Student: The target is a slr1659 superfamily regulator from Nannocystis sp., possibly just one domain of it, and the binder is a nanobody.

Target sequence: MEVRETEAVVRFSPETATVYFSGALRLANVKAYDNVAKLLHAAAAQVGEQPLVLDFKELKFLNSSGITALSLFVVGARKAGKPQLKLVGSKATAWQQKSLANFQMLWKEVPLVIE

Starting nanobody: QVQLQESGGGSVQAGGSLTLSCAASGYGYIPLVNGWFRQAPGKENEGVAAIIRVKGPTTYADSVKGRFTISRDNAKDTVYLRMNSLKPEDTAIYYCASQAADRRTDITELYWGQGTQVTVSS

Co-folded model of the target and the binder:
Amino acid sequence: MEVRETEAVVRFSPETATVYFSGALRLANVKAYDNVAKLLHAAAAQVGEQPLVLDFKELKFLNSSGITALSLFVVGARKAGKPQLKLVGSKATAWQQKSLANFQMLWKEVPLVIE
Amino acid sequence: QVQLQESGGGSVQAGGSLTLSCAASGYGYIPLVNGWFRQAPGKENEGVAAIIRVKGPTTYADSVKGRFTISRDNAKDTVYLRMNSLKPEDTAIYYCASQAADRRTDITELYWGQGTQVTVSS
């Protein structure tokens, strides 16, 4: 399952229970992220009791609307009690060092691994 | 760029209430997510409550759910944490935080206040 935008790809792999983000996500507003949100919800439904991994290692940029859209997904998953989440980021990407702690403000038990 | 100032901390007996305030000031930012963390002695920071944009949705740590309420007054650029039914284990330094985007670059950062002490005695 895949969402392809002009500068970015978001892909779910059932084999690894992982959503891979790559490129630059700069969509105009939160509504423009609806296809990404649909992919995230579909991935959440498929992983069952496995943690859903969100892998940002190849995502070079995520704009404010993207942060908001992902925050809404995280809060929704927490309120539903499913899926469990795990976040993976890269030390090489400046936005990730500045921004990923936000998701732990929303759900403190979500592991964050920076490689 | 963004400065956060907490107020409303102090000492209270178990079962009491406090309301913390976090006033934001600065130039050229758009707040996206605002919340509160706390750090008790010898423990890591833990997220307590958060609110996305002005009217929600909200989320809470399990240990405070039903007792604490987060809200935002956009006209005052202020986030509140209303804390009821306080317990000794709520004793901590409370930090407000704001995930905010730079209006010019759309780059986001998480900004922190200086912290305010809450002490709940038996």
């Amino acid at each position: 399952m895949e969402v392809r935008e002009t500068e970015a790809v978001v892909r779910f792999s059932p084999e690894t229970a992982t959503v891979y983000f790559s490129g630059a996500l700069r969509l105009a507003n939160v509504k423009a992220y609806d296809n990404v949100a649909k992919l995230l919800h579909a991935a959440a439904a498929q992983v069952g009791e496995q943690p859903l991994v969100l892998d940002f290692k190849e995502l070079k940029f995520l704009n404010s609307s993207g942060i908001t859209a992902l925050s809404l997904f995280v809060v929704g998953a927490r309120k539903a009690g499913k899926p469990q989440l795990k976040l993976v980021g890269s030390k090489a990407t400046a936005w990730q060092q500045k921004s990923l702690a936000n998701f732990q403000m929303l759900w403190k038990e979500v592991p964050l691994v920076i490689e | 760029q963004v400065q956060l100032q907490e107020s409303g901390g102090g000492s209270v007996q178990a079962g009491g209430s406090l309301t913390l305030s976090c006033a934001a000031s600065g130039y050229g930012y758009i707040p996206l997510v605002n919340g509160w963390f706390r750090q008790a002695p010898g423990k890591e920071n833990e997220g307590v409550a958060a609110i996305i944009r002005v009217k929600g949705p909200t989320t809470y740590a399990d240990s405070v759910k039903g007792r604490f309420t987060i809200s935002r007054d956009n006209a005052k650029d202020t986030v509140y944490l209303r804390m009821n039914s306080l317990k000794p284990e709520d004793t901590a330094i409370y930090y407000c935080a704001s995930q905010a985007a730079d209006r010019r670059t759309d780059i986001t950062e998480l900004y922190w206040g200086q912290g305010t002490q809450v002490t709940v005695s038996s």

What is the site like?

Tutor: It is mostly helical. The target offers hydrophobic L72, V75, M105 and L106, along with polar N63, S64 and S99 and basic R78, K79 and K98. The nanobody meets it with all three CDR loops and some framework. Numbering runs sequentially along each chain, with no antibody scheme. Every structure and outcome here is computed, not measured.

Student: Each design is compared with the parent sequence, the best so far, and mutations are always in the binder. Is D106N predicted to bind worse than the starting sequence?

Tutor: Yes, far worse. D106 in CDR3 lies against the target's N63 and hydrogen-bonds to its S64. With asparagine, the complex cannot be placed reliably. The two side chains are similar in size, so the charge or hydrogen-bond acceptors of the carboxylate probably matter.

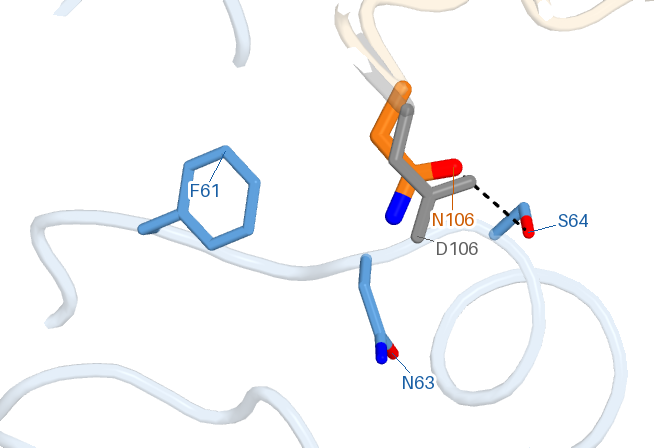
D106N beside the target's F61, N63 and S64, with the old side chain gray, the new one orange and target residues blue. Each close-up shows one of several predicted models, with close polar atoms joined by dashes; the text counts only contacts that most of the models share.

Student: Does P57V improve the modelled fit with the target?

Tutor: Yes, predicted binding improves, and this becomes the parent sequence. Both residues at this CDR2 position rest on the target's L72 and V75. Valine may free the loop from proline's constraint: the binder's V54 now reaches the target's T68, replacing R53 there, though some other contacts disappear.

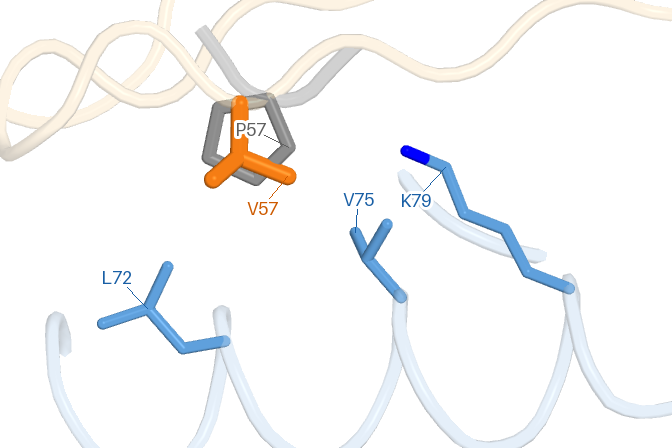
P57V with the target's L72, V75 and K79.

Student: I claim V33I is a better predicted binder than the parent sequence. Do you agree?

Tutor: I disagree; it's about equal, and isn't kept. In CDR1, either side chain touches the target's M105 and L106, so the extra carbon finds no new partner.

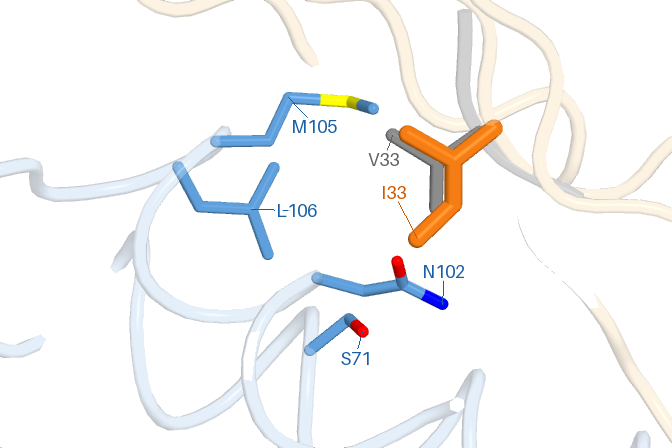
V33I with the target's S71, N102, M105 and L106.

Student: Could D106E weaken the predicted interaction?

Tutor: Yes, it likely does. Glutamate keeps the hydrogen bonds to the target's S64 but loses aspartate's close fit against N63 and S64. The binder's T108 also loses contacts with the target's S64 and S99. Length seems to matter as well as charge.

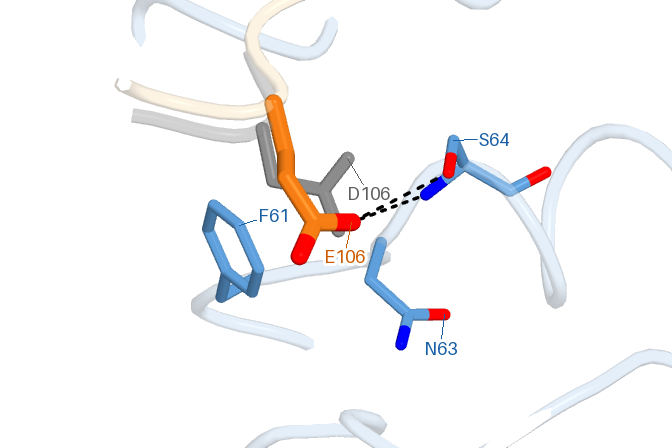
D106E with the target's F61, N63 and S64.

Student: Up, down or flat: predicted binding after I52V with D106T?

Tutor: Far down, with no trustworthy placement of the binder. In the parent sequence, I52 of CDR2 nestles against the target's S71, L72 and V75, while D106 holds S64. One mutation trims a hydrophobic side chain and the other removes a carboxylate, and this design cannot separate their effects.

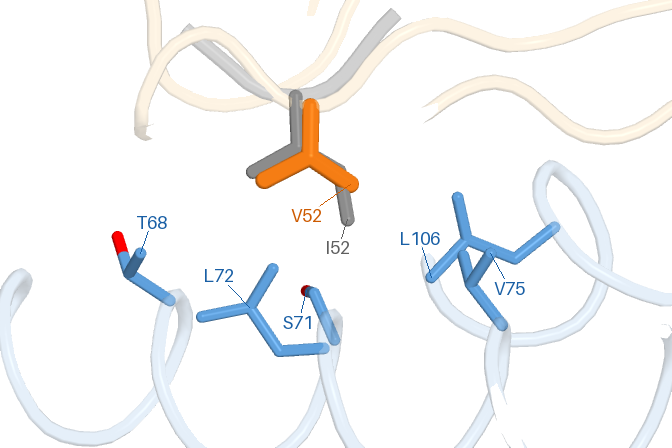
I52V with the target's T68, S71, L72, V75 and L106.

Student: Is A97G a worse binder than the parent sequence in the predictions?

Tutor: No, they're comparable, and the parent sequence stays. This CDR3 position only grazes the target's M105, with or without its methyl group, which apparently contributes little.

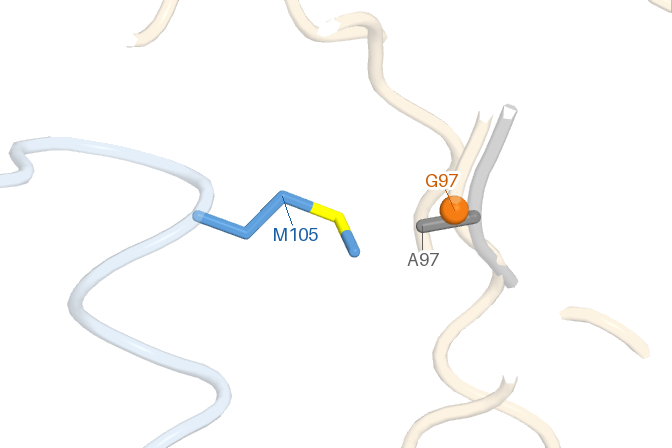
A97G with the target's M105.

Student: Does I52W with A101L make the modelled interface more complementary?

Tutor: No, predicted binding worsens greatly, and no reliable complex emerges. Tryptophan may be too bulky for the space I52 fills beside the target's S71, L72 and V75. But leucine also enlarges a CDR3 residue that skims the target's S64, so either could be responsible.

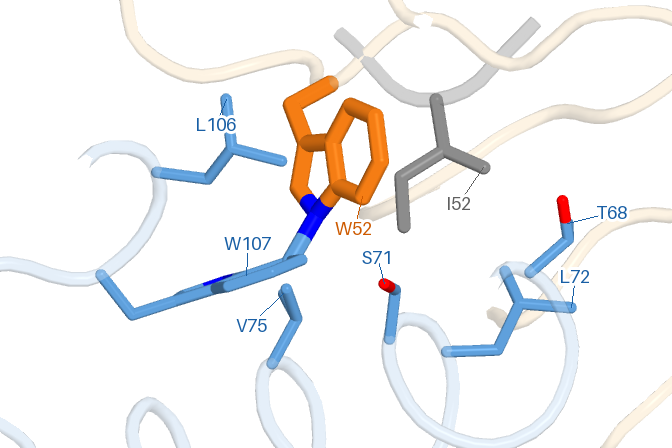
I52W with the target's T68, S71, L72, V75, L106 and W107.

Student: Suppose I say I52L beats the parent sequence in predicted binding.

Tutor: I'd disagree; it comes out worse. Leucine still meets the target's S71 and L72 but misses V75, and the binder's D106 loses part of its hold on N63 and S64, despite gains elsewhere. Leucine is an isomer of isoleucine, which suggests that the position of the branch matters.

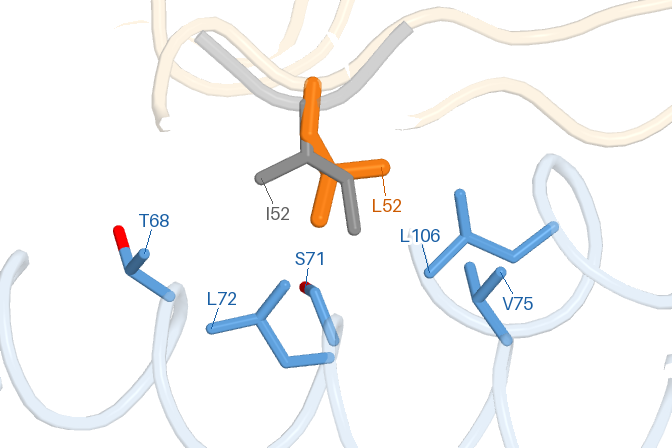
I52L with the target's T68, S71, L72, V75 and L106.

Student: Could V57I with A97L weaken the modelled interaction?

Tutor: Yes, it's expected to. Position 57 still contacts the target's L72 and V75, and position 97 still just brushes M105. Further along CDR3, T108 loses a backbone hydrogen bond to the target's S99, and L110 leaves the target's M105. This design alone can't say which mutation is responsible.

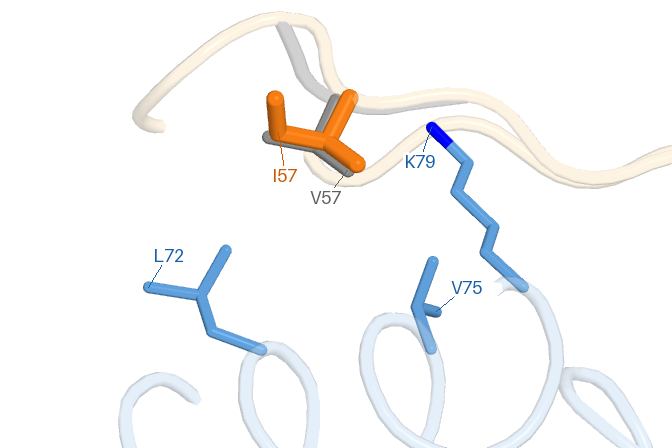
V57I with the target's L72, V75 and K79.

Student: Which way does predicted binding go after A101S: up, down or flat?

Tutor: Down. Like alanine, serine makes only glancing contact with the target's S64, and its hydroxyl gains no hydrogen bond to the target. The binder's T108 loses contacts with the target's S64 and S99, and L110 loses M105, so the mutation may unsettle CDR3.

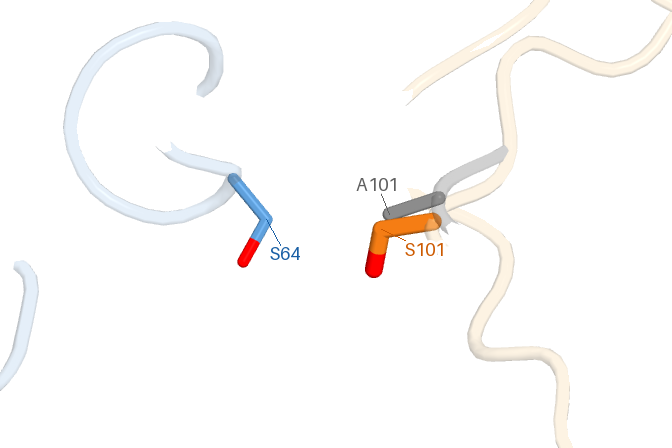
A101S with the target's S64.

Student: Is I52P expected to bind worse than the parent sequence?

Tutor: Yes, far worse, and the complex has no dependable arrangement. Proline lacks isoleucine's reach toward the target's S71, L72 and V75, and it may also distort the CDR2 backbone.

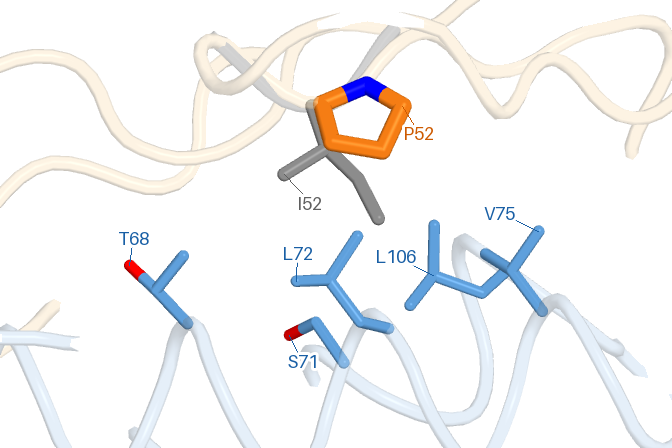
I52P with the target's T68, S71, L72, V75 and L106.

Student: Does V57I alone improve the modelled fit?

Tutor: Yes, predicted binding improves, making this the new parent sequence. Its own contacts don't explain that: valine sits against the target's L72 and V75, while isoleucine only skims them and K79. The gain may be indirect, as the binder's I52 and T59 reach the target's L106 and Y60 forms a backbone hydrogen bond to R78, although D106 loosens on S64. The result also points to A97L as the liability in the earlier pair.

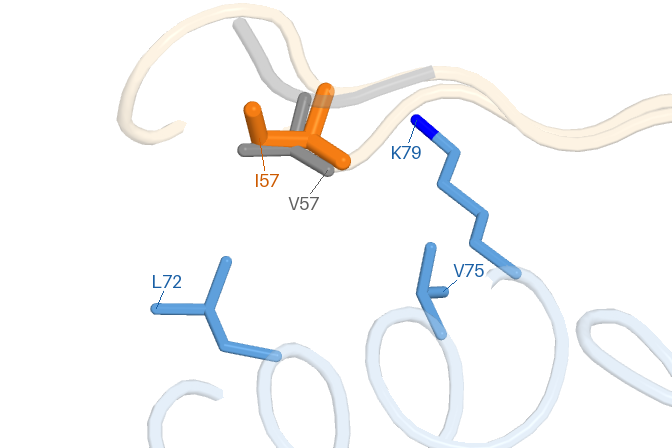
V57I with the target's L72, V75 and K79.

Student: My claim is that L32M is the better predicted binder. Agree or disagree?

Tutor: Disagree; it is worse than the parent sequence. Both residues at this CDR1 position touch the target's S64 and I67, so the contacts give no explanation. Methionine's greater flexibility might be a cost.

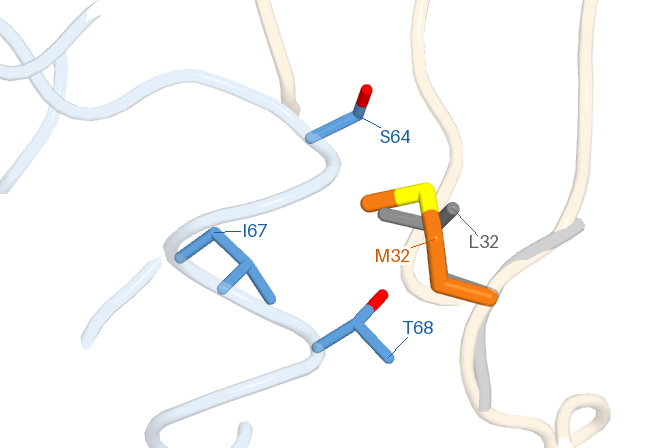
L32M with the target's S64, I67 and T68.

Student: Could I52V by itself weaken predicted binding?

Tutor: Yes, by a lot. Valine keeps the target's S71 and L72 but no longer reaches V75 or L106. CDR3 contacts shift too, gaining a salt bridge to the target's K98 but losing hydrogen bonds to its K98 and S99. The missing carbon seems important for spanning the hydrophobic patch.

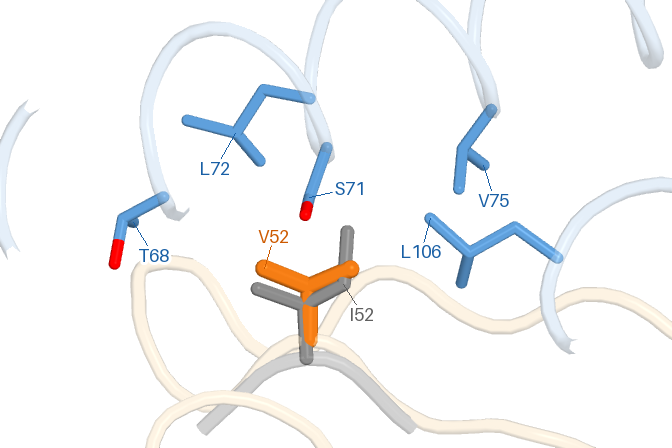
I52V with the target's T68, S71, L72, V75 and L106.

Student: Up, down or flat for predicted binding with D106T alone?

Tutor: Sharply down, with no credible placement on the target. Aspartate hydrogen-bonds to the target's S64, and threonine's neutral hydroxyl on a branched side chain is apparently a poor substitute. So each half of the I52V and D106T pair is damaging alone, at least in this parent sequence.

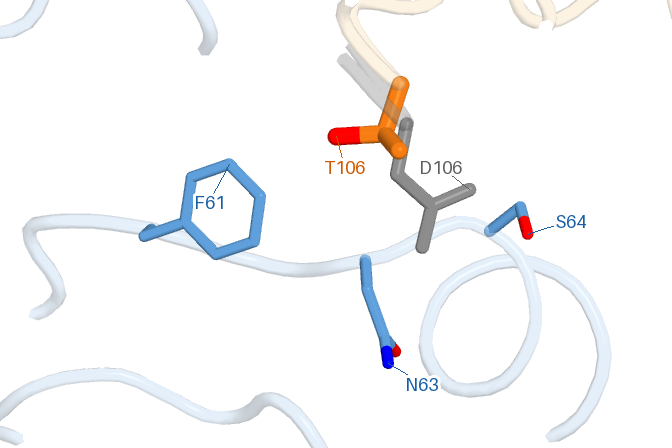
D106T with the target's F61, N63 and S64.

Student: Is V33I with I52V predicted to be worse than the parent sequence?

Tutor: Yes, far worse. Position 33 trades the target's M105 for S71 and L106, while position 52 keeps only L72, losing S71, V75 and L106. Added bulk at 33 evidently doesn't make up for I52V, which is already costly alone.

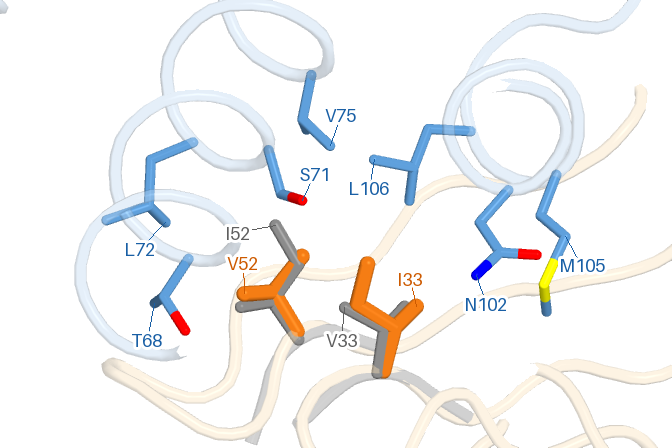
I52V and V33I with the target's S71, L72, V75, M105 and L106.

Student: Does I52F improve complementarity in the modelled complex?

Tutor: No, predicted binding is much worse. The ring touches the target's S71, L72 and V75 but loses L106. The binder's L32, V33 and T58 also lose contacts with the target's I67, M105 and K79, respectively. The bulkier side chain may push its neighbors out of place.

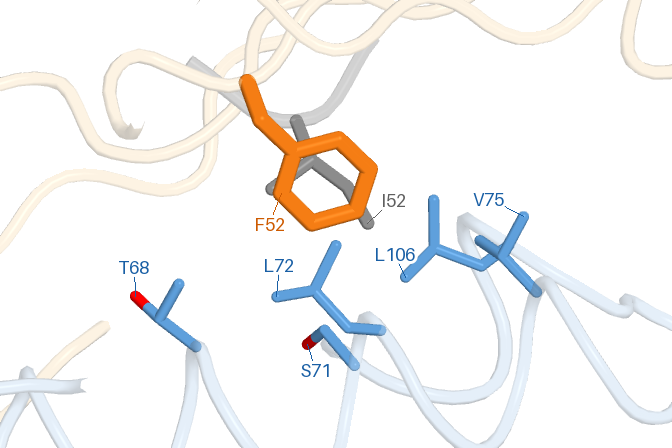
I52F with the target's T68, S71, L72, V75 and L106.

Student: I claim V33I with Q99L outdoes the parent sequence in predicted binding. Do you agree?

Tutor: I agree, and it becomes the parent sequence. In CDR3, Q99 hydrogen-bonds to the target's S99 and touches N102, whereas leucine lies against the target's L106. Position 33 switches from the target's M105 to L106 and W107, which the binder's F37 and A50 respectively also reach. Although I52 and T59 let go of L106, this looks like a new hydrophobic cluster. V33I alone is neutral in an earlier parent sequence, but Q99L is never tried alone, so the credit goes to the pair.

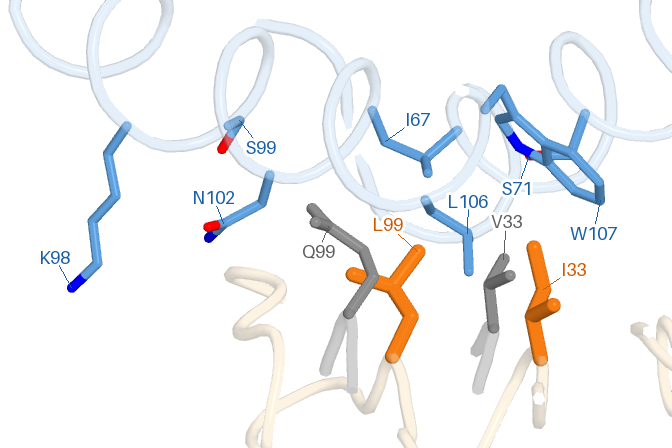
Q99L and V33I with the target's S99, N102, L106 and W107.

Student: Could I57V weaken the predicted interaction?

Tutor: Unlikely; it should stay similar, so isoleucine remains. Both side chains contact the target's L72, and with valine the binder's D106 sits more closely against S64. Isoleucine's earlier advantage seems to depend on the surrounding sequence.

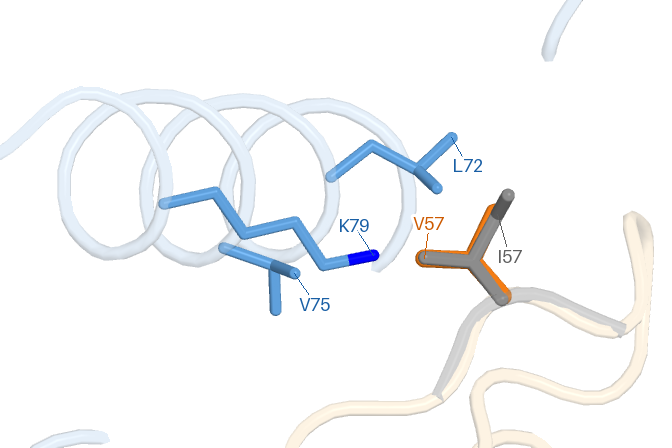
I57V with the target's L72, V75 and K79.

Student: Which design is best overall?

Tutor: The one carrying V33I, P57I and Q99L relative to the start. It is predicted to bind far better, with a confidently modelled interface.

Final nanobody: QVQLQESGGGSVQAGGSLTLSCAASGYGYIPLINGWFRQAPGKENEGVAAIIRVKGITTYADSVKGRFTISRDNAKDTVYLRMNSLKPEDTAIYYCASLAADRRTDITELYWGQGTQVTVSS

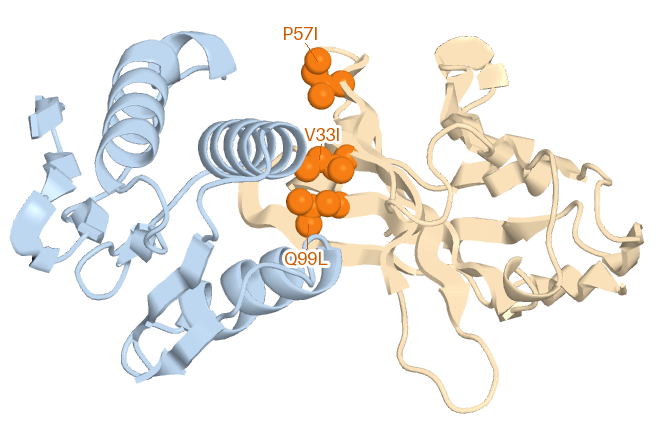
The whole final complex, with the target pale blue, the binder pale orange and side chains that differ from the start as orange spheres.

Student: So what does this target want from a binder?

Tutor: The predictions favor well-fitted aliphatic side chains and a precisely placed acid. Binder position 52 needs isoleucine against the target's S71, L72, V75 and, in the final design, W107. Position 106 needs aspartate, hydrogen-bonded to the target's S64. Isoleucine at 33 together with leucine at 99 covers the target's L106 and W107, and isoleucine or valine at 57 suits its L72.

Around these, the binder's T58 and T59 hydrogen-bond to the target's K79 and R78, and E109 forms a salt bridge with K98, though no mutation tests those positions.

The predictions argue against smaller, differently branched or aromatic residues at binder position 52, and against neutralizing or lengthening D106. They also disfavor methionine at 32, serine at 101 and probably leucine at 97, so even a position with little target contact can be costly to change.